Mutations in a minibinder against a polyketide cyclase

The target is a polyketide cyclase from Pseudomonadota, or possibly one domain of it. Its binding site combines aromatic side chains with charged and polar loops.

Target sequence: MSDDALQLGTITTHGDGHQGRLTRTFEHPAAKVWGMLTEPASMAQWLSSGTIEQRPGGHVRIDFVDSGIVIDSHVTAFEAGRLLEYSWSSGSEPQRPLRWELAPVADGTQLTLTVGVPAGEDAAKACAGFEGHLQMLAAALEGVPIKFPFETYMKARQGYKDRLGA

Starting binder, 66 residues: SSEFERAVRRAQELEEQIDELEDKIENQGVSEEEAEQYEKLIKQLKKEYFELYLGLITGKKDDVDQ

Backbone model:
């Protein structure tokens, strides 16, 4: 019997750090998935409140309300409806690129998220965090948003750690 | 348990506390004074929650995590 509840992506070395590649297939049109990635009210349902200026060099601001913590960066790759990349960081922090790619498939959309993890940072934690957010994205696409799934996160982190030999 | 496991449990506890307070404000007929007190506490709890949460889901190292 397969364990389809949690299928992990891959983590590879990339320069001095790591890169995770996480894939999902959603039974929703690419335009709807793109809206979930880019529209403020939609982003609040699975990631956090934010705005993305949809163009190369566009400003990205994602706000974790009441915390004083923000993601404040810029779009580093962009193709409308297909490709969005920006850093999960602000200010002088190391760059943590998130590259979102959409491809239409039969009866839905394949999403690939590439998670850039700079040298010295914990790739298992970073990728597990986005496994959790992808589960939230799936729920939001179905109209029933959920809170961050800590159980999924814990399982994913352990799974990624085991693959890295930690 | 490890510091990592304690951080996750604390984040879950904070989330539950925030949910309970929001439910009280929205559904339990509290006074305006009580609602203001709960809102202030919710802000404090959310600040702690998001600090823990972001530390858990980014790859950044901290002194209590391995």
């Amino acid at each position: 019997m397969s364990d389809d509840a949690l299928q992990l992506g891959t983590i590879t070395t990339h320069g001095d750090g790591h890169q995770g590649r996480l894939t999902r297939t959603f039974e929703h049109p690419a335009a709807k998935v793109w809206g979930m990635l880019t529209e403020p009210a939609s982003m609040a349902q699975w990631l956090s409140s934010g705005t993305i200026e949809q163009r190369p060099g566009g400003h990205v601001r994602i706000d974790f309300v009441d915390s004083g913590i923000v993601i404040d960066s810029h779009v580093t790759a962009f193709e409308a409806g297909r490709l969005l990349e920006y850093s999960w960081s602000s200010g002088s922090e190391p760059q943590r690129p998130l590259r979102w790619e959409l491809a239409p498939v039969a009866d839905g959309t394949q999403l690939t998220l590439t998670v850039g993890v700079p040298a010295g940072e914990d790739a298992a934690k970073a990728c597990a965090g986005f496994e959790g957010h992808l589960q939230m994205l799936a729920a939001a696409l179905e109209g029933v948003p959920i809170k961050f799934p800590f159980e999924t996160y814990m399982k994913a982190r352990q799974g990624y750690k085991d693959r890295l030999g930690a | 348990s490890s510091e990592f496991e304690r951080a996750v449990r604390r984040a879950q506890e904070l989330e539950e506390q925030i949910d309970e307070l929001e439910d009280k404000i929205e559904n339990q007929g509290v006074s305006e004074e009580e609602a203001e007190q709960y809102e202030k506490l919710i802000k404090q709890l959310k600040k702690e929650y998001f600090e823990l949460y972001l530390g858990l889901i980014t790859g950044k190292k901290d002194d209590v995590d391995q």

The binder's first helix lies against target Lys147, Phe150, Tyr153 and Met154. Its second helix reaches target Phe64, Asp66, Ser67, His133 and Phe148, and the loop that follows sits near target Glu93, Asp122 and Lys125. All structures and binding effects described here are computed, not measured. Each mutant is made from, and compared with, the best design so far, called the template.

1. L56D with Q66L is predicted to hurt binding greatly. Binder Leu56, in the second helix, rests against target Tyr153, while the terminal Gln66 has no steady partner. The mutant cannot be placed reliably on the target. A charge in a hydrophobic contact is a plausible cause, though the mutations are not tested separately.

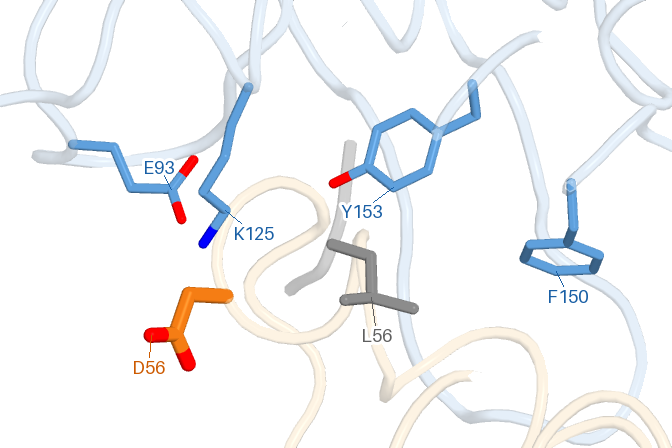
L56D, laid onto the template's pose near target Lys125, Phe150 and Tyr153, with the old side chain gray, the new one orange and target residues blue. Each close-up shows one of several predicted models, with close polar atoms joined by dashes; some don't hold up in repeat predictions, and the text doesn't count them.

2. For Y53M with D65Y, the prediction is that binding holds. Binder Tyr53, in the second helix, touches target Phe64 and Phe148 and hydrogen-bonds to His133. Methionine keeps only Phe148 and adds Phe150, so tyrosine appears replaceable. Binder position 65 contributes little contact in either form.

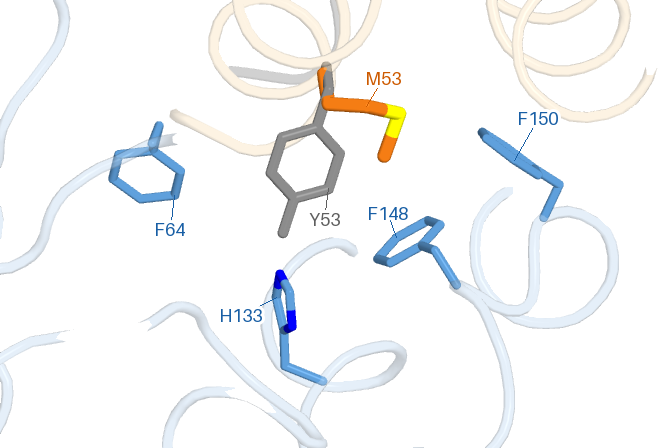
Y53M beside target Phe64, His133, Phe148 and Phe150.

3. With D19E and K61R introduced, modelled affinity holds steady. The longer acid in the first helix preserves the salt bridge to target Lys147. In the binder's loop, Arg61 exchanges contact with target Glu121 and Asp122 for a hydrogen bond to the Gly120 backbone. Both mutations conserve charge, which may explain the tolerance.

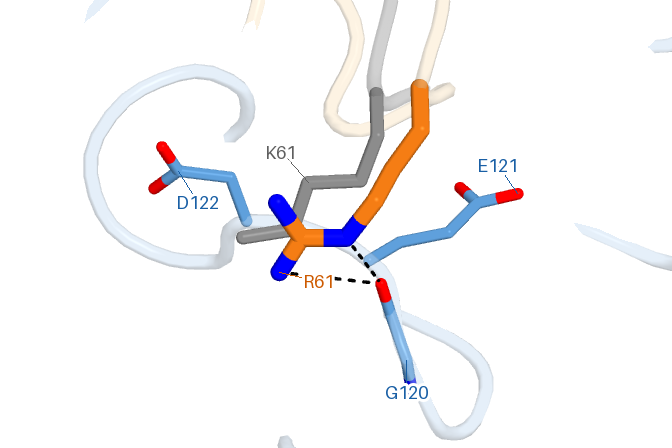
K61R beside target Gly120, Glu121 and Asp122.

4. F50W with Y53W comes out far worse for predicted binding. Binder Phe50, in the second helix, lies against target Phe64 and Ser67, but Trp50 retains only Ser67. Trp53 adds target Phe150 and loses the hydrogen bond to His133. Two bulky rings a helical turn apart may fit this surface poorly.

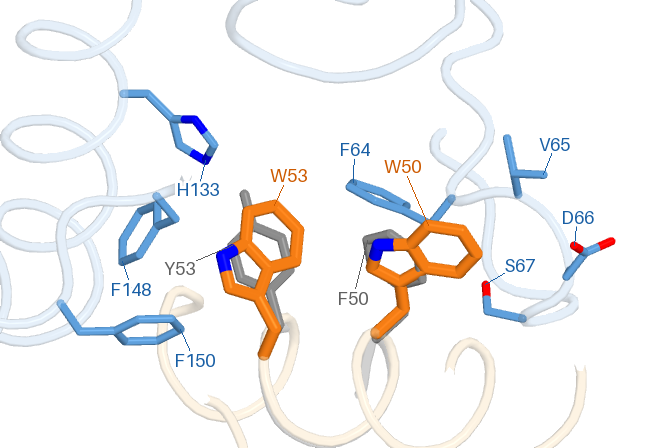
F50W and Y53W with target Phe64, Ser67, His133, Phe148 and Phe150.

5. In the case of K46R with F50N, computed binding is about the same. In the second helix, Arg46 turns lysine's contact with target Asp66 into a salt bridge and also reaches Val65. Asn50 leaves target Ser67, still touches Phe64 and hydrogen-bonds to the Val65 backbone. These polar contacts may offset the missing ring.

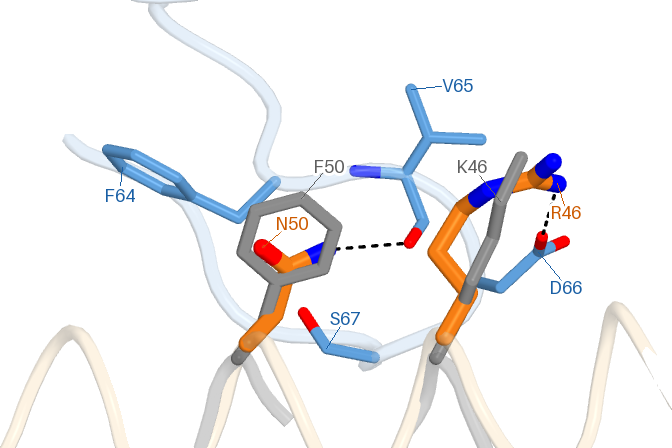
K46R and F50N with target Phe64, Val65, Asp66 and Ser67.

6. With I57T and K61Y in place, predicted affinity falls. At the end of the second helix, Thr57 keeps isoleucine's contact with target Gly129 but loses Phe148. Tyr61 leaves target Glu121 and Asp122, and its backbone bonds to Lys125. Binder Gly55, Gly59 and Lys60 lose polar links to target Lys125, Asp122 and Glu93, respectively. New salt bridges from binder Asp63 apparently do not compensate.

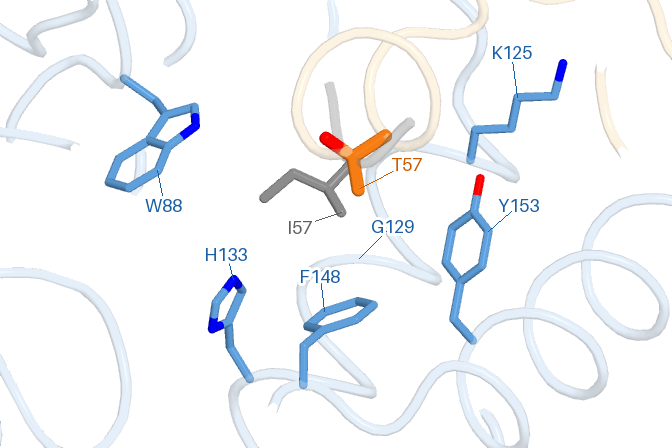
I57T near target Lys125, Gly129, Phe148 and Tyr153.

7. Y49M with K60R is expected to weaken binding sharply. Binder Tyr49, in the second helix, leans on target Phe150, whereas methionine finds no steady partner. Binder Phe50 and Tyr53 also lose target Phe64. Arg60 reproduces lysine's contacts, including the salt bridge to target Glu93, so lost aromatic packing seems the likelier cause.

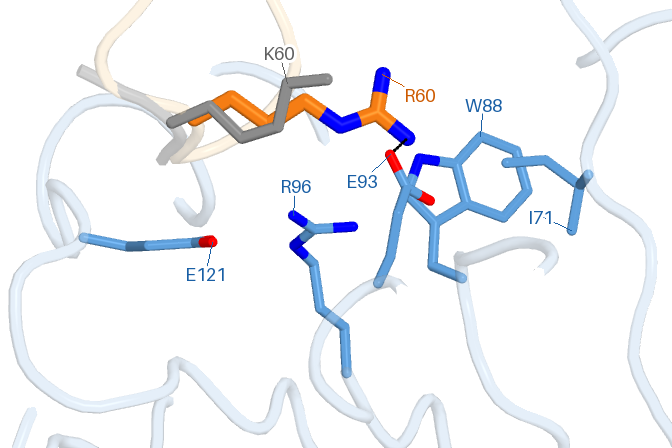
K60R near target Trp88, Glu93 and Arg96.

8. For K46H with Y49I, modelled binding worsens greatly. The template's Lys46 and Tyr49 touch target Asp66 and Phe150, respectively, but the mutant has no dependable pose to compare. This is another poor result without Tyr49, although the histidine could also be responsible.

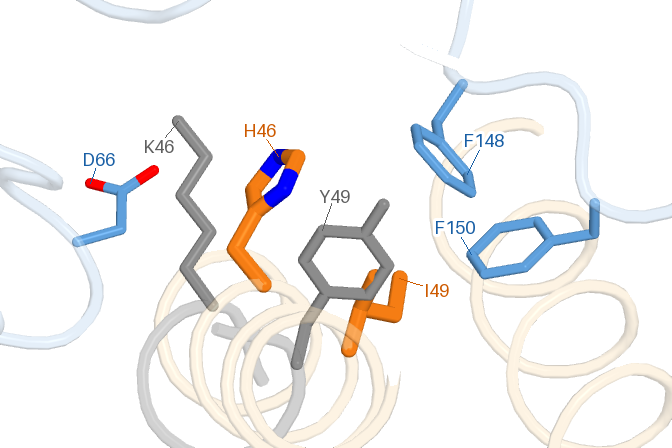
K46H and Y49I with target Asp66, Phe148 and Phe150.

9. Once K43M and L56I are introduced, computed affinity drops steeply. Both second-helix positions keep their partners, target Asp66 for Met43 and Tyr153 for Ile56, so the contacts do not explain the result. Isoleucine's branching near the backbone, or the loss of a positive charge beside an acid, might matter.

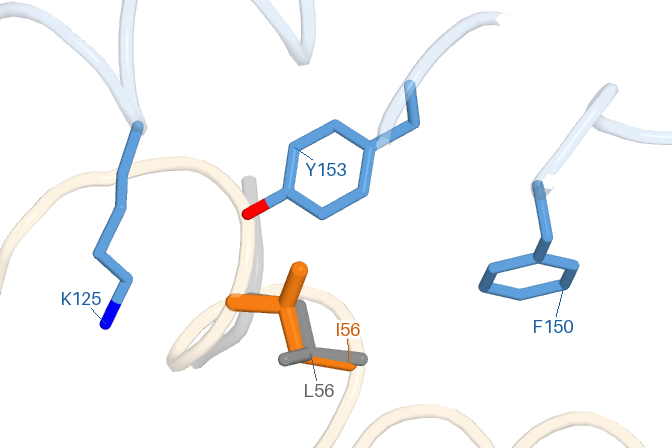
L56I beside target Lys125, Phe150 and Tyr153.

10. V8W with G59V is predicted to damage binding severely. Binder Val8, in the first helix, fits against target Phe150 and Met154, and Gly59 in the loop makes a backbone hydrogen bond with target Asp122. No reliable placement emerges for the mutant. Tryptophan may be too large, or valine may prevent a loop shape that glycine allows.

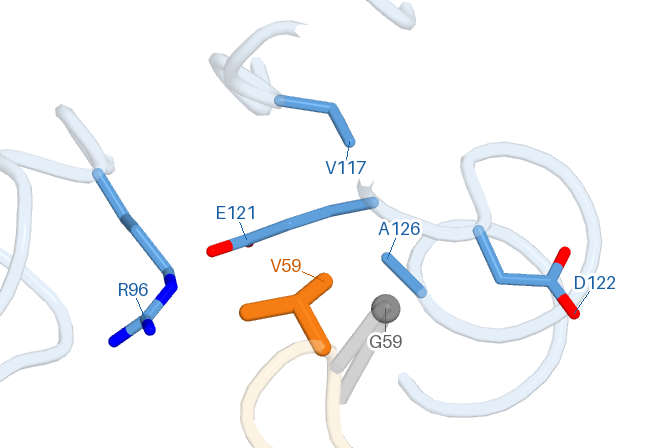
G59V near target Arg96, Glu121, Asp122 and Ala126.

11. As for F4L with L56M, predicted binding holds. In the first helix, Leu4 keeps phenylalanine's contact with target Arg157 but gives up Tyr153 and Met154. Met56 retains leucine's hold on target Tyr153 and adds Phe150. Packing gained at one position may balance packing lost at the other.

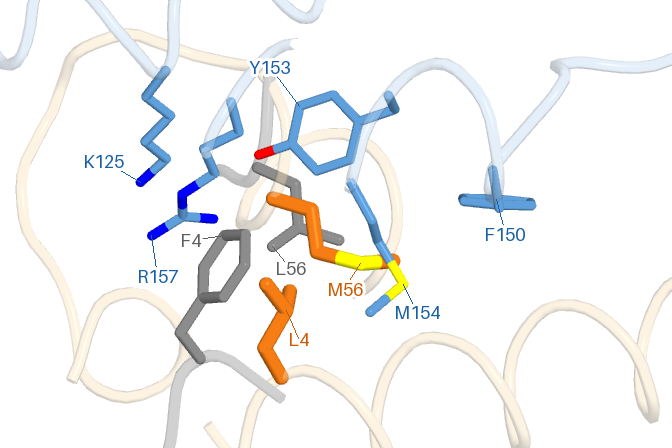
F4L and L56M with target Phe150, Tyr153, Met154 and Arg157.

12. With Q12M and F50S introduced, expected affinity falls. Met12, in the first helix, touches target Phe150 as glutamine does. Ser50 keeps target Ser67 but loses Phe64, which binder Tyr53 also ceases to touch. Serine may be too short to preserve a contact that phenylalanine and asparagine both make.

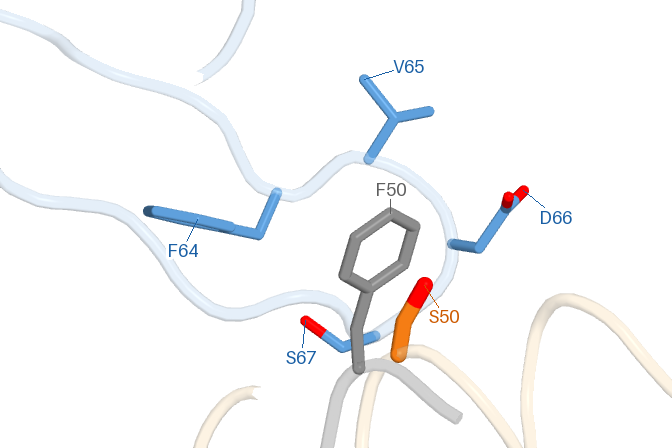
F50S beside target Phe64, Val65, Asp66 and Ser67.

13. Q37E with K61L seems not to matter for modelled binding. Position 37, in the second helix, has no steady target contact before or after. Leu61 touches target Gly120 instead of Glu121 and Asp122, suggesting that a positive charge is unnecessary there. The starting design is still the template.

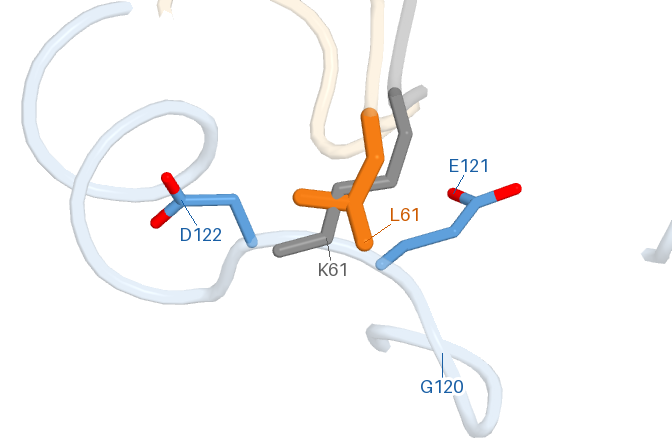
K61L beside target Gly120, Glu121 and Asp122.

14. For E15Q with I57T, predicted binding improves, and this mutant becomes the template. Binder Glu15, in the first helix, touches target Lys147. Gln15 instead meets Phe150 and hydrogen-bonds to the Phe148 backbone, perhaps because an amide can donate a bond that a carboxylate cannot. Thr57 keeps target Gly129 and Phe148 and adds Tyr153. Since I57T also occurs in the poorer mutant 6, the accompanying mutation appears to matter.

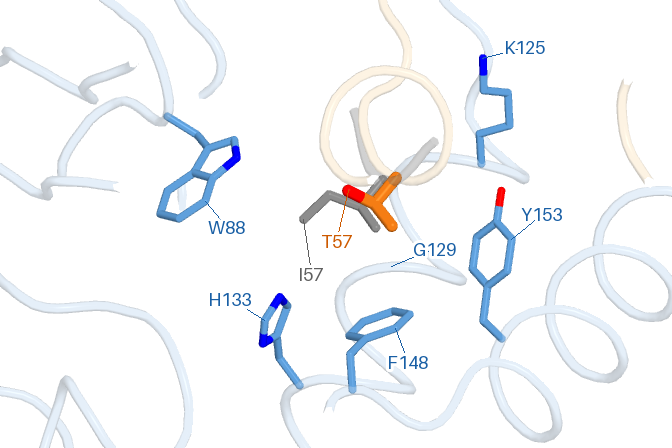
I57T among target Gly129, His133, Phe148 and Tyr153.

15. With D19A and T58S added, computed affinity stays about level, and the template is unchanged. Ala19 gives up the salt bridge to target Lys147, which binder Gln15 now touches. Loop residue Thr58 only grazes target Trp88, Lys125 and Ala126, and serine grazes just Lys125. The salt bridge appears dispensable here.

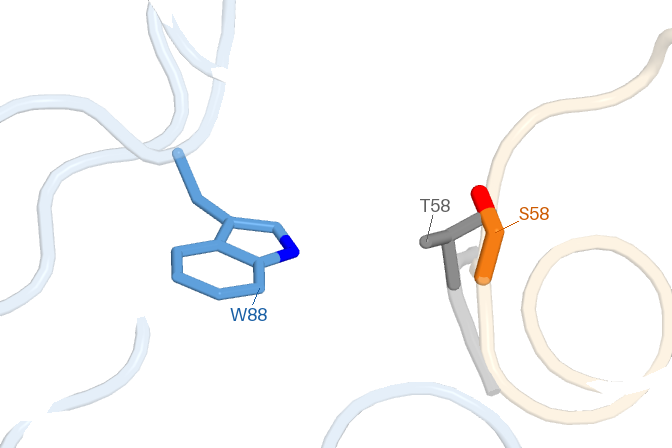
T58S beside target Trp88.

16. K46R with Y53H is predicted to help binding, and both mutations are kept. Arg46 again adds contact with target Val65 and a salt bridge to Asp66. His53 loses target Phe64 but preserves tyrosine's hydrogen bond to His133 and its packing against Phe148. The smaller polar ring may suit this spot, or the salt bridge may bring a gain that F50N masks in mutant 5.

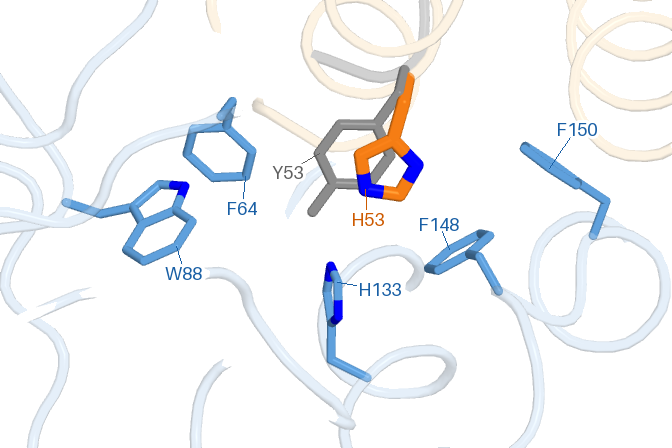
Y53H among target Phe64, His133, Phe148 and Phe150.

The best design overall is mutant 16, which carries E15Q, K46R, Y53H and I57T. Its predicted binding is far better than that of the starting design, and its interface is modelled with confidence.

Final sequence: SSEFERAVRRAQELQEQIDELEDKIENQGVSEEEAEQYEKLIKQLRKEYFELHLGLTTGKKDDVDQ

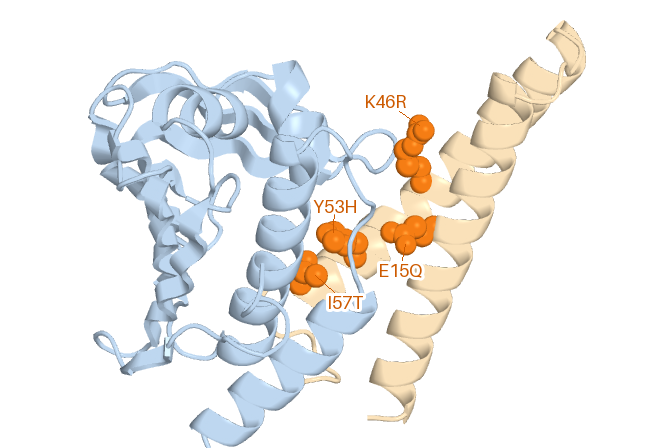
The whole final complex, with the target pale blue, the binder pale orange and side chains that differ from the start as orange spheres.

Because the mutations come in pairs, preferences at single positions are inferences. The predictions favor a hydrophobic binder face against target Phe150, Tyr153 and Met154, with a compact Val8, an aromatic Tyr49, and leucine or methionine at 56. They also favor a side chain at binder position 50 that reaches target Phe64, as phenylalanine does.

Around that face, the favored binder residues are polar and matched to specific partners: Gln15 to the target's Phe148 backbone, Arg46 to Asp66, and His53 to His133, with a small Thr57 against target Gly129. Binder positions 19 and 61 tolerate several side chains. The predictions argue against aspartate or isoleucine at 56, replacing Tyr49, serine at 50, paired tryptophans at 50 and 53, and added bulk at 8 and 59 together.